Scientist: The starting design is a 63-residue minibinder against a 4'-phosphopantetheinyl transferase domain-containing protein from Agaricomycetes.

Target: MGVLGIGIDLLHIPRFRAVLARRGPTKMVQRILTAKERDEYLTLREDAHRLRFLGVRWAVKEAAYKALYPSFRLTWKDLSFTREGASPKPILNLESPTPGNPHLKMHASVSHDGEYIIAQVLAEHLP

Starting binder: MKSKHIYVIVEFNGKWFRVPLEIYLEEKLEYLDENDDDEGISLHDSHEKVSERLYKKLFLGIS

A model of the two together, with the target as the first chain:
């Protein structure tokens, strides 16, 4: 039992913005966000806040893929990066049981500064 | 012009190569559009299929 992997993703906000400006954000929102994440996204009123919200979830899920490859096959919506209760920061959770391994735990940390979002995910198998 | 050369490192068949971030994002979003499935889109297939498409487009001239 132990660490399954570590994943890191770096996202350049202006280039992410440019792609979404050409294509619109709606399909990405529909395809990669869980229902709870979409509800939170829709409460944000400023475009910059929505962009950062979406970029953070994109980067976290990209990092999660890298942390879990090749051991687990998940959908984008199997992962949720949301706040629980009074928690001051979002937590990365599995929305449905992972086949054959219900004790998967993920730890995510996200930072953004200037033009970049960086996400790191550590995946481990609990006893 | 901000950073001119932001790249993602991608792997296909044991070969690692770099792809401009915006090209990677466009291809990923196209894959997500093509695979609108109520059961959810595979995160792994998103990476594997997109990596294959990018390799073919960039090095083999196949669109």
């Amino acid at each position: 039992m132990g660490v399954l992997g570590i994943g890191i993703d770096l996202l350049h906000i202006p280039r992410f913005r440019a792609v979404l400006a050409r294509r619109g954000p709606t399909k990405m929102v529909q395809r990669i966000l869980t229902a709870k994440e979409r509800d939170e996204y829709l409460t944000l009123r400023e475009d910059a806040h929505r962009l950062r919200f979406l970029g953070v979830r994109w980067a976290v899920k990209e990092a999660a893929y890298k942390a879990l490859y090749p051991s687990f096959r998940l959908t984008w919506k199997d992962l949720s990066f949301t706040r629980e209760g009074a928690s001051p920061k979002p937590i990365l959770n599995l929305e449905s049981p992972t086949p054959g391994n219900p004790h998967l735990k993920m730890h995510a940390s996200v930072s953004h500064d200037g033009e970049y979002i960086i996400a790191q995910v550590l995946a481990e198998h609990l006893p | 012009m901000k950073s001119k050369h932001i790249y993602v490192i991608v792997e296909f068949n044991g070969k690692w190569f770099r792809v401009p971030l915006e090209i990677y994002l466009e291809e990923k979003l196209e894959y997500l559009d093509e695979n609108d499935d109520d059961e959810g889109i595979s995160l792994h297939d998103s990476h594997e299929k997109v990596s294959e498409r990018l390799y073919k487009k960039l090095f083999l001239g196949i669109s």

How does it sit?

Colleague: Its first helix lies along the target's Arg15, Phe16, Val19, Arg23 and Trp58. A loop and second helix reach the target's Trp76, Tyr65 and Arg73. All structures and binding changes here are computed, without confirmation by measurement.

Scientist: The binder's Lys4 and Glu22 contact target Arg15, and its loop residue Ile41 pairs backbones with target Trp76. What do lysine 4 to glutamate, glutamate 22 to aspartate and isoleucine 41 to proline do together?

Colleague: They weaken predicted binding, leaving no reliable placement. Proline lacks a backbone NH and may disrupt that pairing, though no replacement is isolated.

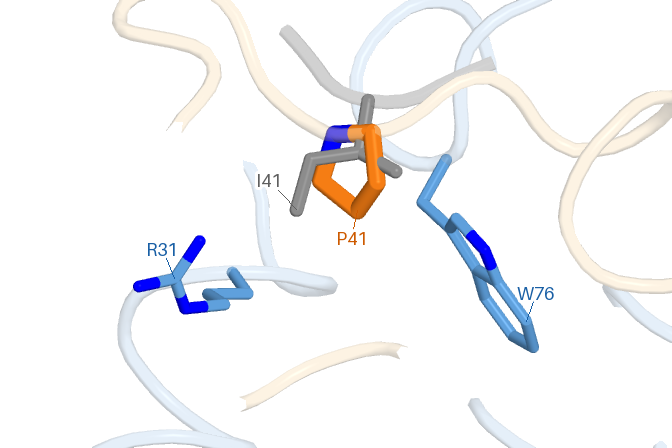
Isoleucine 41 to proline near Arg31 and Trp76, with the old side chain gray, the new orange and target residues blue. The close-ups each come from a single predicted structure, whose polar contacts are dashed; the text counts only contacts that most of the models share.

Scientist: What would you expect from histidine 5 to aspartate, at a loop position grazing target Arg15?

Colleague: Predicted binding is roughly unchanged. Aspartate stays equally peripheral, and the binder's Glu22 loses its Arg15 salt bridge without evident cost. The starting design remains the current lead.

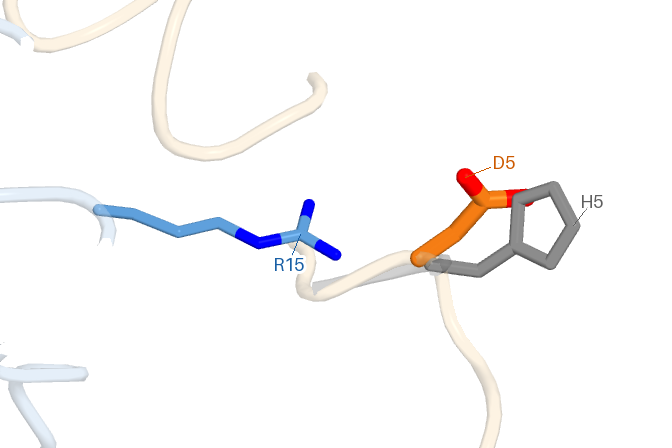
Histidine 5 to aspartate beside target Arg15.

Scientist: Is predicted binding better with glutamate 26 to glutamine, glutamate 30 to tyrosine and leucine 43 to methionine? Glu26 forms salt bridges with target Arg22 and Arg23, Glu30 brushes Arg23, and Leu43 nestles against Tyr65 and Trp76.

Colleague: No, it is predicted to be worse, with no dependable pose. Removing acids beside arginines could contribute, as could reshaping position 43.

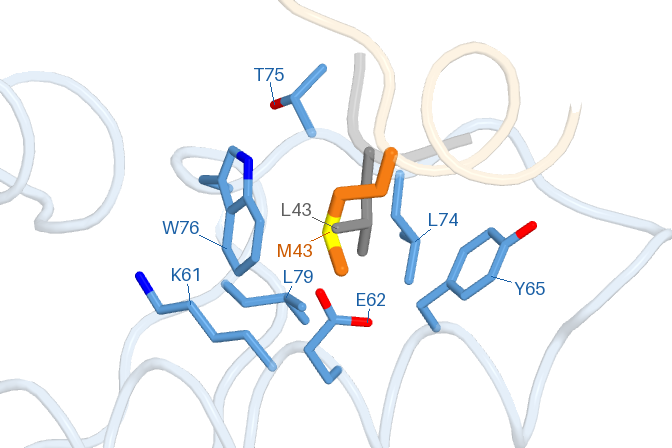
Leucine 43 to methionine near target Tyr65, Leu74 and Trp76.

Scientist: How does leucine 21 to lysine rank? This first-helix leucine rests against target Leu11, His12 and Arg15.

Colleague: Below the current lead, computationally. Lysine hydrogen-bonds to the backbone of target Leu10 but gives up that packing, and binder Tyr24 loses its bond to target Glu62. A nonpolar residue seems better suited.

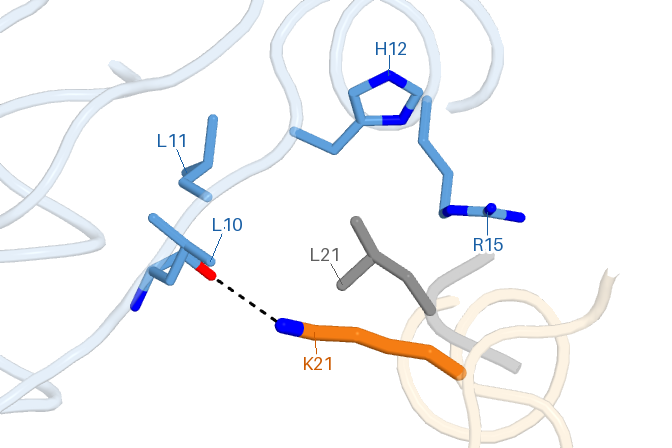
Leucine 21 to lysine near target Leu10, Leu11, His12 and Arg15.

Scientist: Further along, Leu29 touches target Arg23 and Met28. What does leucine 29 to isoleucine do?

Colleague: Predicted binding holds steady, so it isn't adopted. Isoleucine keeps those contacts and adds target Val19, probably fitting because it is similarly sized and nonpolar.

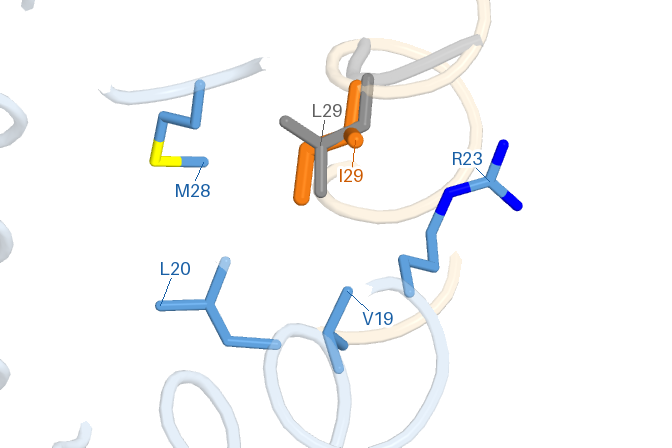
Leucine 29 to isoleucine near target Val19, Arg23 and Met28.

Scientist: What would you expect from leucine 21 to tyrosine, leucine 29 to glutamine and histidine 44 to glutamate? Besides those leucines, this changes a second-helix histidine lying against target Tyr65, Tyr69 and Arg73.

Colleague: Much weaker binding is predicted. No convincing complex emerges, perhaps because several packing sites are disturbed at once.

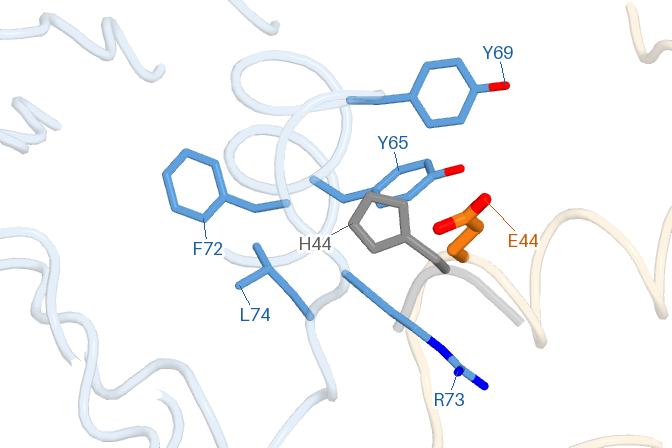
Histidine 44 to glutamate near target Tyr65, Tyr69 and Arg73.

Scientist: Is modelled binding better with glutamate 22 to arginine, replacing the salt-bridge partner of target Arg15?

Colleague: No, the prediction is worse. The new arginine sits near the target's Arg22, suggesting charge repulsion.

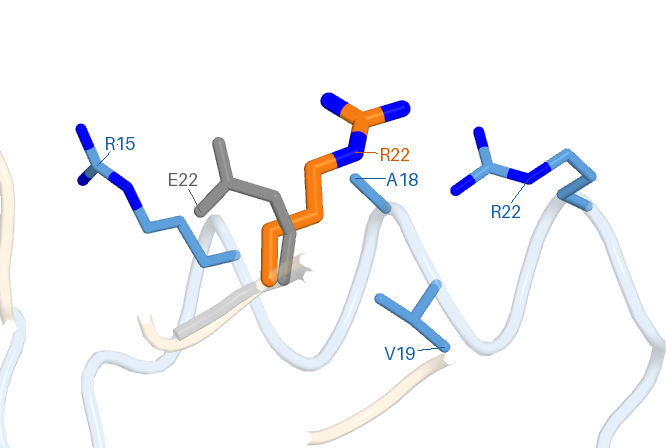
Glutamate 22 to arginine near target Arg15 and Arg22.

Scientist: Late in the first helix, Asp33 forms a salt bridge with target Arg23 and touches Lys27. How does aspartate 33 to tyrosine rank?

Colleague: Far above the current lead in predicted binding, and it takes over. Tyrosine lies against target Val19, Arg23, Lys27 and Met28 and hydrogen-bonds to Gly24's backbone. Its ring probably covers nonpolar surface, including the arginine and lysine stems, that aspartate cannot. Contacts shift elsewhere too, with binder Leu21 moving onto target Leu10 and Tyr116.

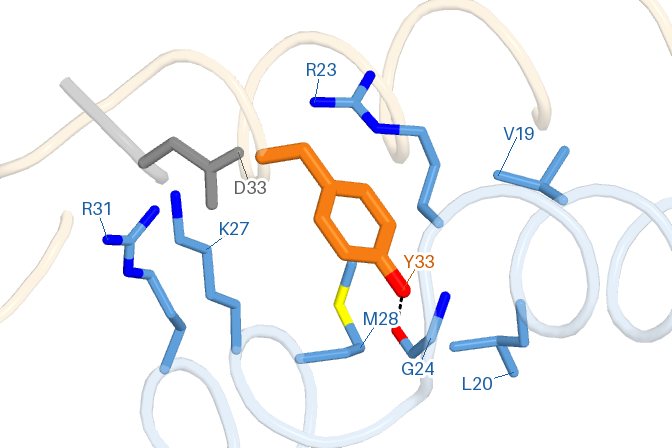
Aspartate 33 to tyrosine near target Val19, Arg23, Gly24, Lys27 and Met28.

Scientist: With Tyr33 aboard, what does leucine 25 to aspartate do? Leu25 sits among target Leu11, His12, Arg15, Phe16 and Trp58.

Colleague: It sharply weakens predicted binding, and the placement becomes uncertain. Burying a charge in that largely hydrophobic patch is probably costly.

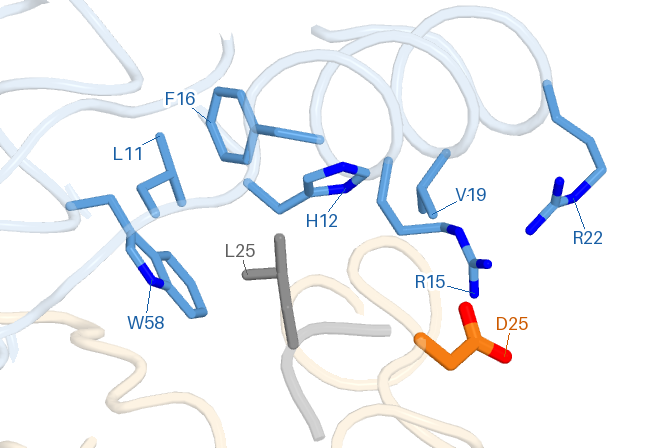
Leucine 25 to aspartate, overlaid on the earlier pose, near target Leu11, Phe16 and Trp58.

Scientist: What would you expect from isoleucine 6 to valine, leucine 25 to lysine and leucine 32 to valine? Ile6 touches target Leu10 and Tyr116, Leu25 fills that patch, and Leu32 meets Met28, Trp58 and Trp76.

Colleague: Far weaker binding is expected, without a trustworthy pose. Charge at 25 is again a suspect, but the smaller valines may also leave gaps.

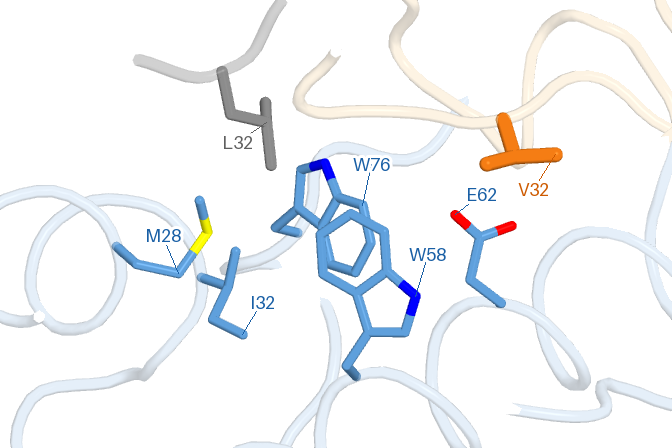
Leucine 32 to valine, overlaid on the earlier pose, near target Met28, Trp58 and Trp76.

Scientist: Is computed binding better with isoleucine 6 to leucine, glutamate 22 to asparagine and serine 46 to threonine? Ile6 has those same contacts, Glu22 now leans on target His12 and Arg15, and Ser46 skims Trp76.

Colleague: Yes, it is predicted to be better, and all three enter the current lead. Asn22 adds a hydrogen bond to target His12, Leu6 retains only Tyr116, and Thr46 makes no lasting contact. The new bond may help, but the credit belongs to the group.

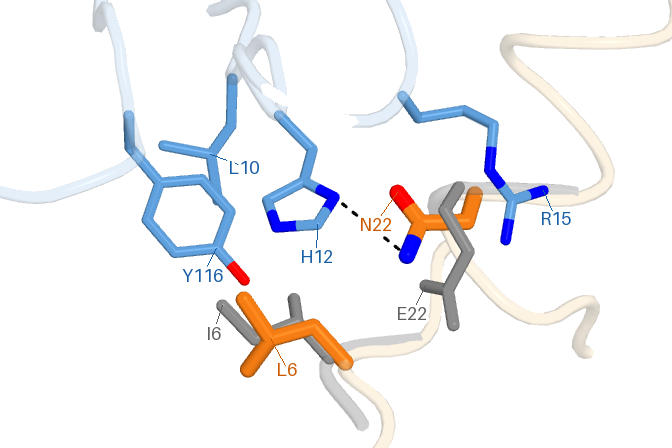
Glutamate 22 to asparagine and isoleucine 6 to leucine near target Leu10, His12, Arg15 and Tyr116.

Scientist: How would you rank isoleucine 41 to methionine, serine 42 to proline and histidine 44 to aspartate? Ile41 contacts target Arg31 and Trp76, Ser42 grazes Leu74 and Thr75, and His44 meets Tyr65, Tyr69 and Arg73.

Colleague: Far below the current lead, as modelled. Met41 keeps only the backbone pairing, and Pro42 stays marginal. Asp44 forms a salt bridge with target Arg73 but loses Tyr69. Lost packing may outweigh the added charge pair.

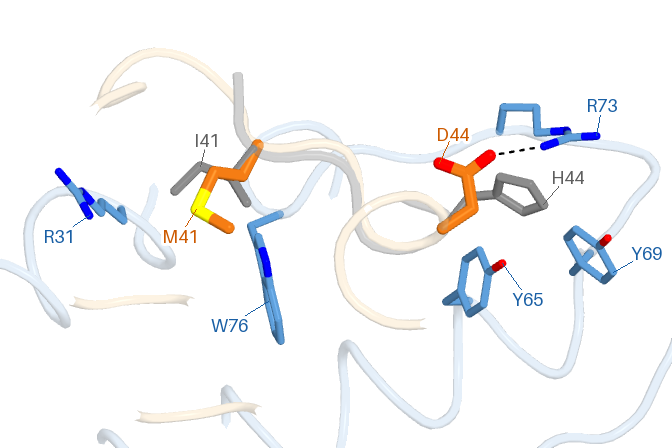
Histidine 44 to aspartate and isoleucine 41 to methionine near target Arg31, Tyr65, Tyr69, Arg73 and Trp76.

Scientist: What do asparagine 22 to phenylalanine, glutamate 26 to aspartate and aspartate 37 to asparagine do? Asn22 bonds to target His12, Glu26 reaches Arg15, Val19 and Arg22, and Asp37 has a backbone hydrogen bond with Arg31.

Colleague: They weaken predicted binding. Phe22 still packs but lacks the hydrogen bond, the shorter Asp26 reaches only target Arg15, and Asn37 hardly meets Arg31. Any of these losses could matter.

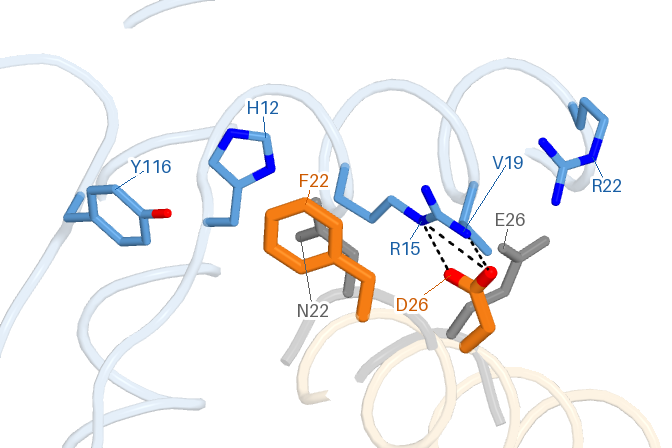
Asparagine 22 to phenylalanine and glutamate 26 to aspartate near target His12, Arg15, Val19 and Arg22.

Scientist: Lys28 lies against target Trp58 and forms a salt bridge with Glu62. What would you expect from lysine 28 to alanine?

Colleague: Weaker binding is predicted. Alanine still touches Trp58, but the bridge disappears, as does binder His47's bond to Glu62. That target acid appears to need partners.

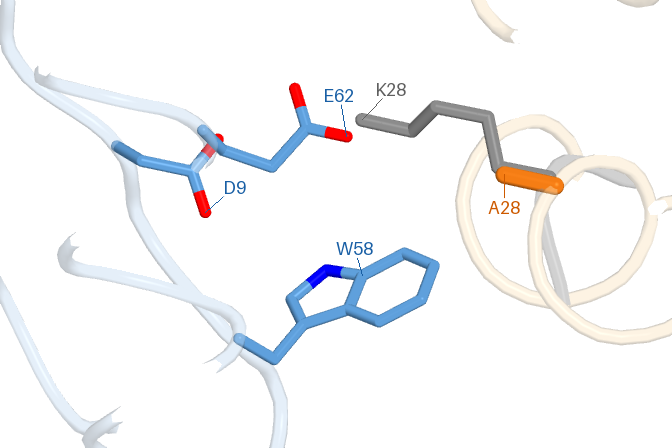
Lysine 28 to alanine near target Trp58 and Glu62.

Scientist: Is predicted binding better with glutamate 26 to leucine, glutamate 30 to glutamine and tyrosine 33 to phenylalanine? The glutamates pair with target Arg15, Arg22 and Arg23, while Tyr33 bonds to Gly24's backbone.

Colleague: No, it is predicted to be much worse, with no settled pose. Both charges and the hydroxyl vanish together, so their shares are unknown.

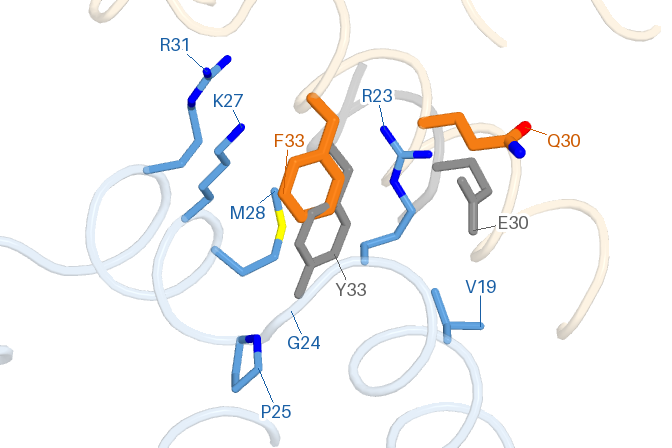
Tyrosine 33 to phenylalanine and glutamate 30 to glutamine near target Arg23, Gly24 and Lys27.

Scientist: In the second helix, His47 hydrogen-bonds to target Glu62 and touches Tyr65. Where does histidine 47 to valine rank?

Colleague: Below the current lead in the predictions. Valine keeps the Tyr65 contact but cannot make the hydrogen bond, which likely explains the drop.

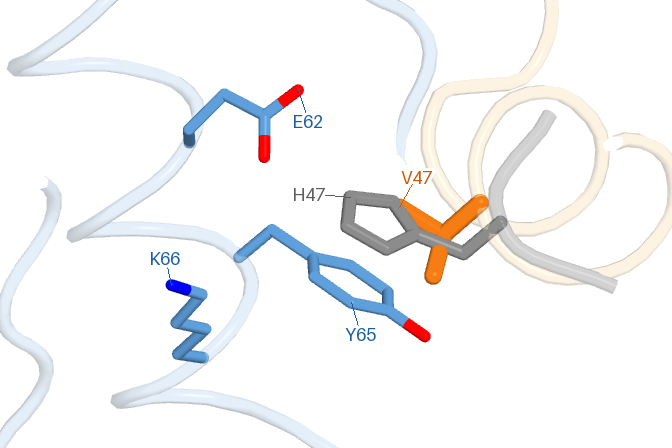
Histidine 47 to valine near target Glu62 and Tyr65.

Scientist: What does tyrosine 33 to glutamine do, where the ring covers target Arg23, Lys27 and Met28?

Colleague: It greatly weakens predicted binding, and no reliable arrangement appears. Glutamine can hydrogen-bond but, like the original aspartate, lacks the broad ring this site seems to favor.

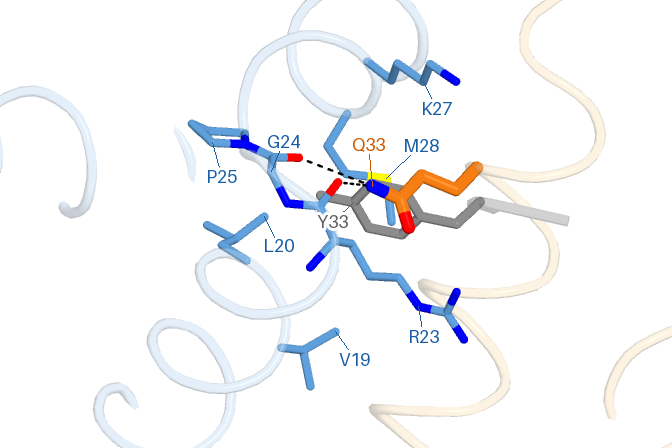
Tyrosine 33 to glutamine near target Arg23, Gly24, Lys27 and Met28.

Scientist: What would you expect from leucine 6 to alanine, tyrosine 33 to glycine and leucine 43 to isoleucine? Leu6 touches target Tyr116, Tyr33 covers that same site, and Leu43 meets Tyr65, Leu74 and Trp76.

Colleague: Much weaker binding is expected, with the pose in doubt. Losing the ring plausibly contributes, though the other replacements may too.

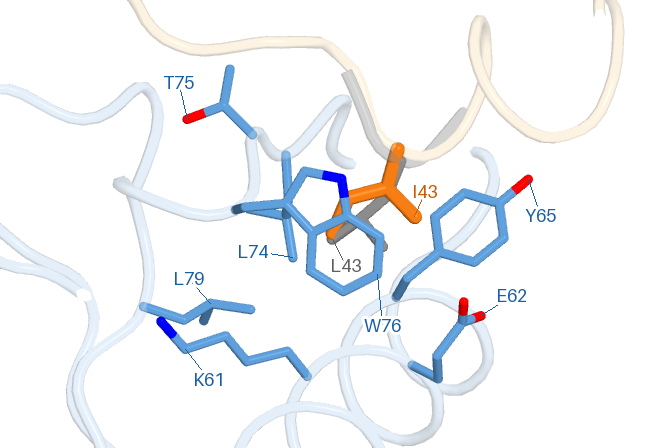
Leucine 43 to isoleucine near target Tyr65, Leu74 and Trp76.

Scientist: Which design is best overall?

Colleague: The one carrying Leu6, Asn22, Tyr33 and Thr46. Its interface is confidently modelled, and its predicted binding is far better than the starting design's.

Final binder: MKSKHLYVIVEFNGKWFRVPLNIYLEEKLEYLYENDDDEGISLHDTHEKVSERLYKKLFLGIS

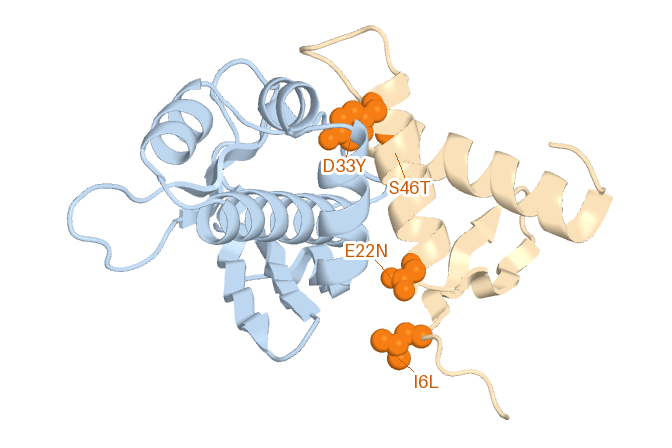
The final complex, with the target pale blue, the binder pale orange and changed side chains as orange spheres.

Scientist: So what does this target want?

Colleague: The predictions favor a first helix with nonpolar residues at binder positions 21, 25 and 29, and tyrosine at 33 over target Arg23, Lys27 and Met28. They favor Lys28 and His47 as partners for target Glu62. Evidence from combined replacements, which is less certain, supports asparagine at 22, glutamates at 26 and 30 facing the target's arginines, and Leu32, Ile41, Leu43 and His44 against its aromatic residues. The predictions disfavor charge at 25, lysine at 21, arginine at 22 and losing the ring at 33.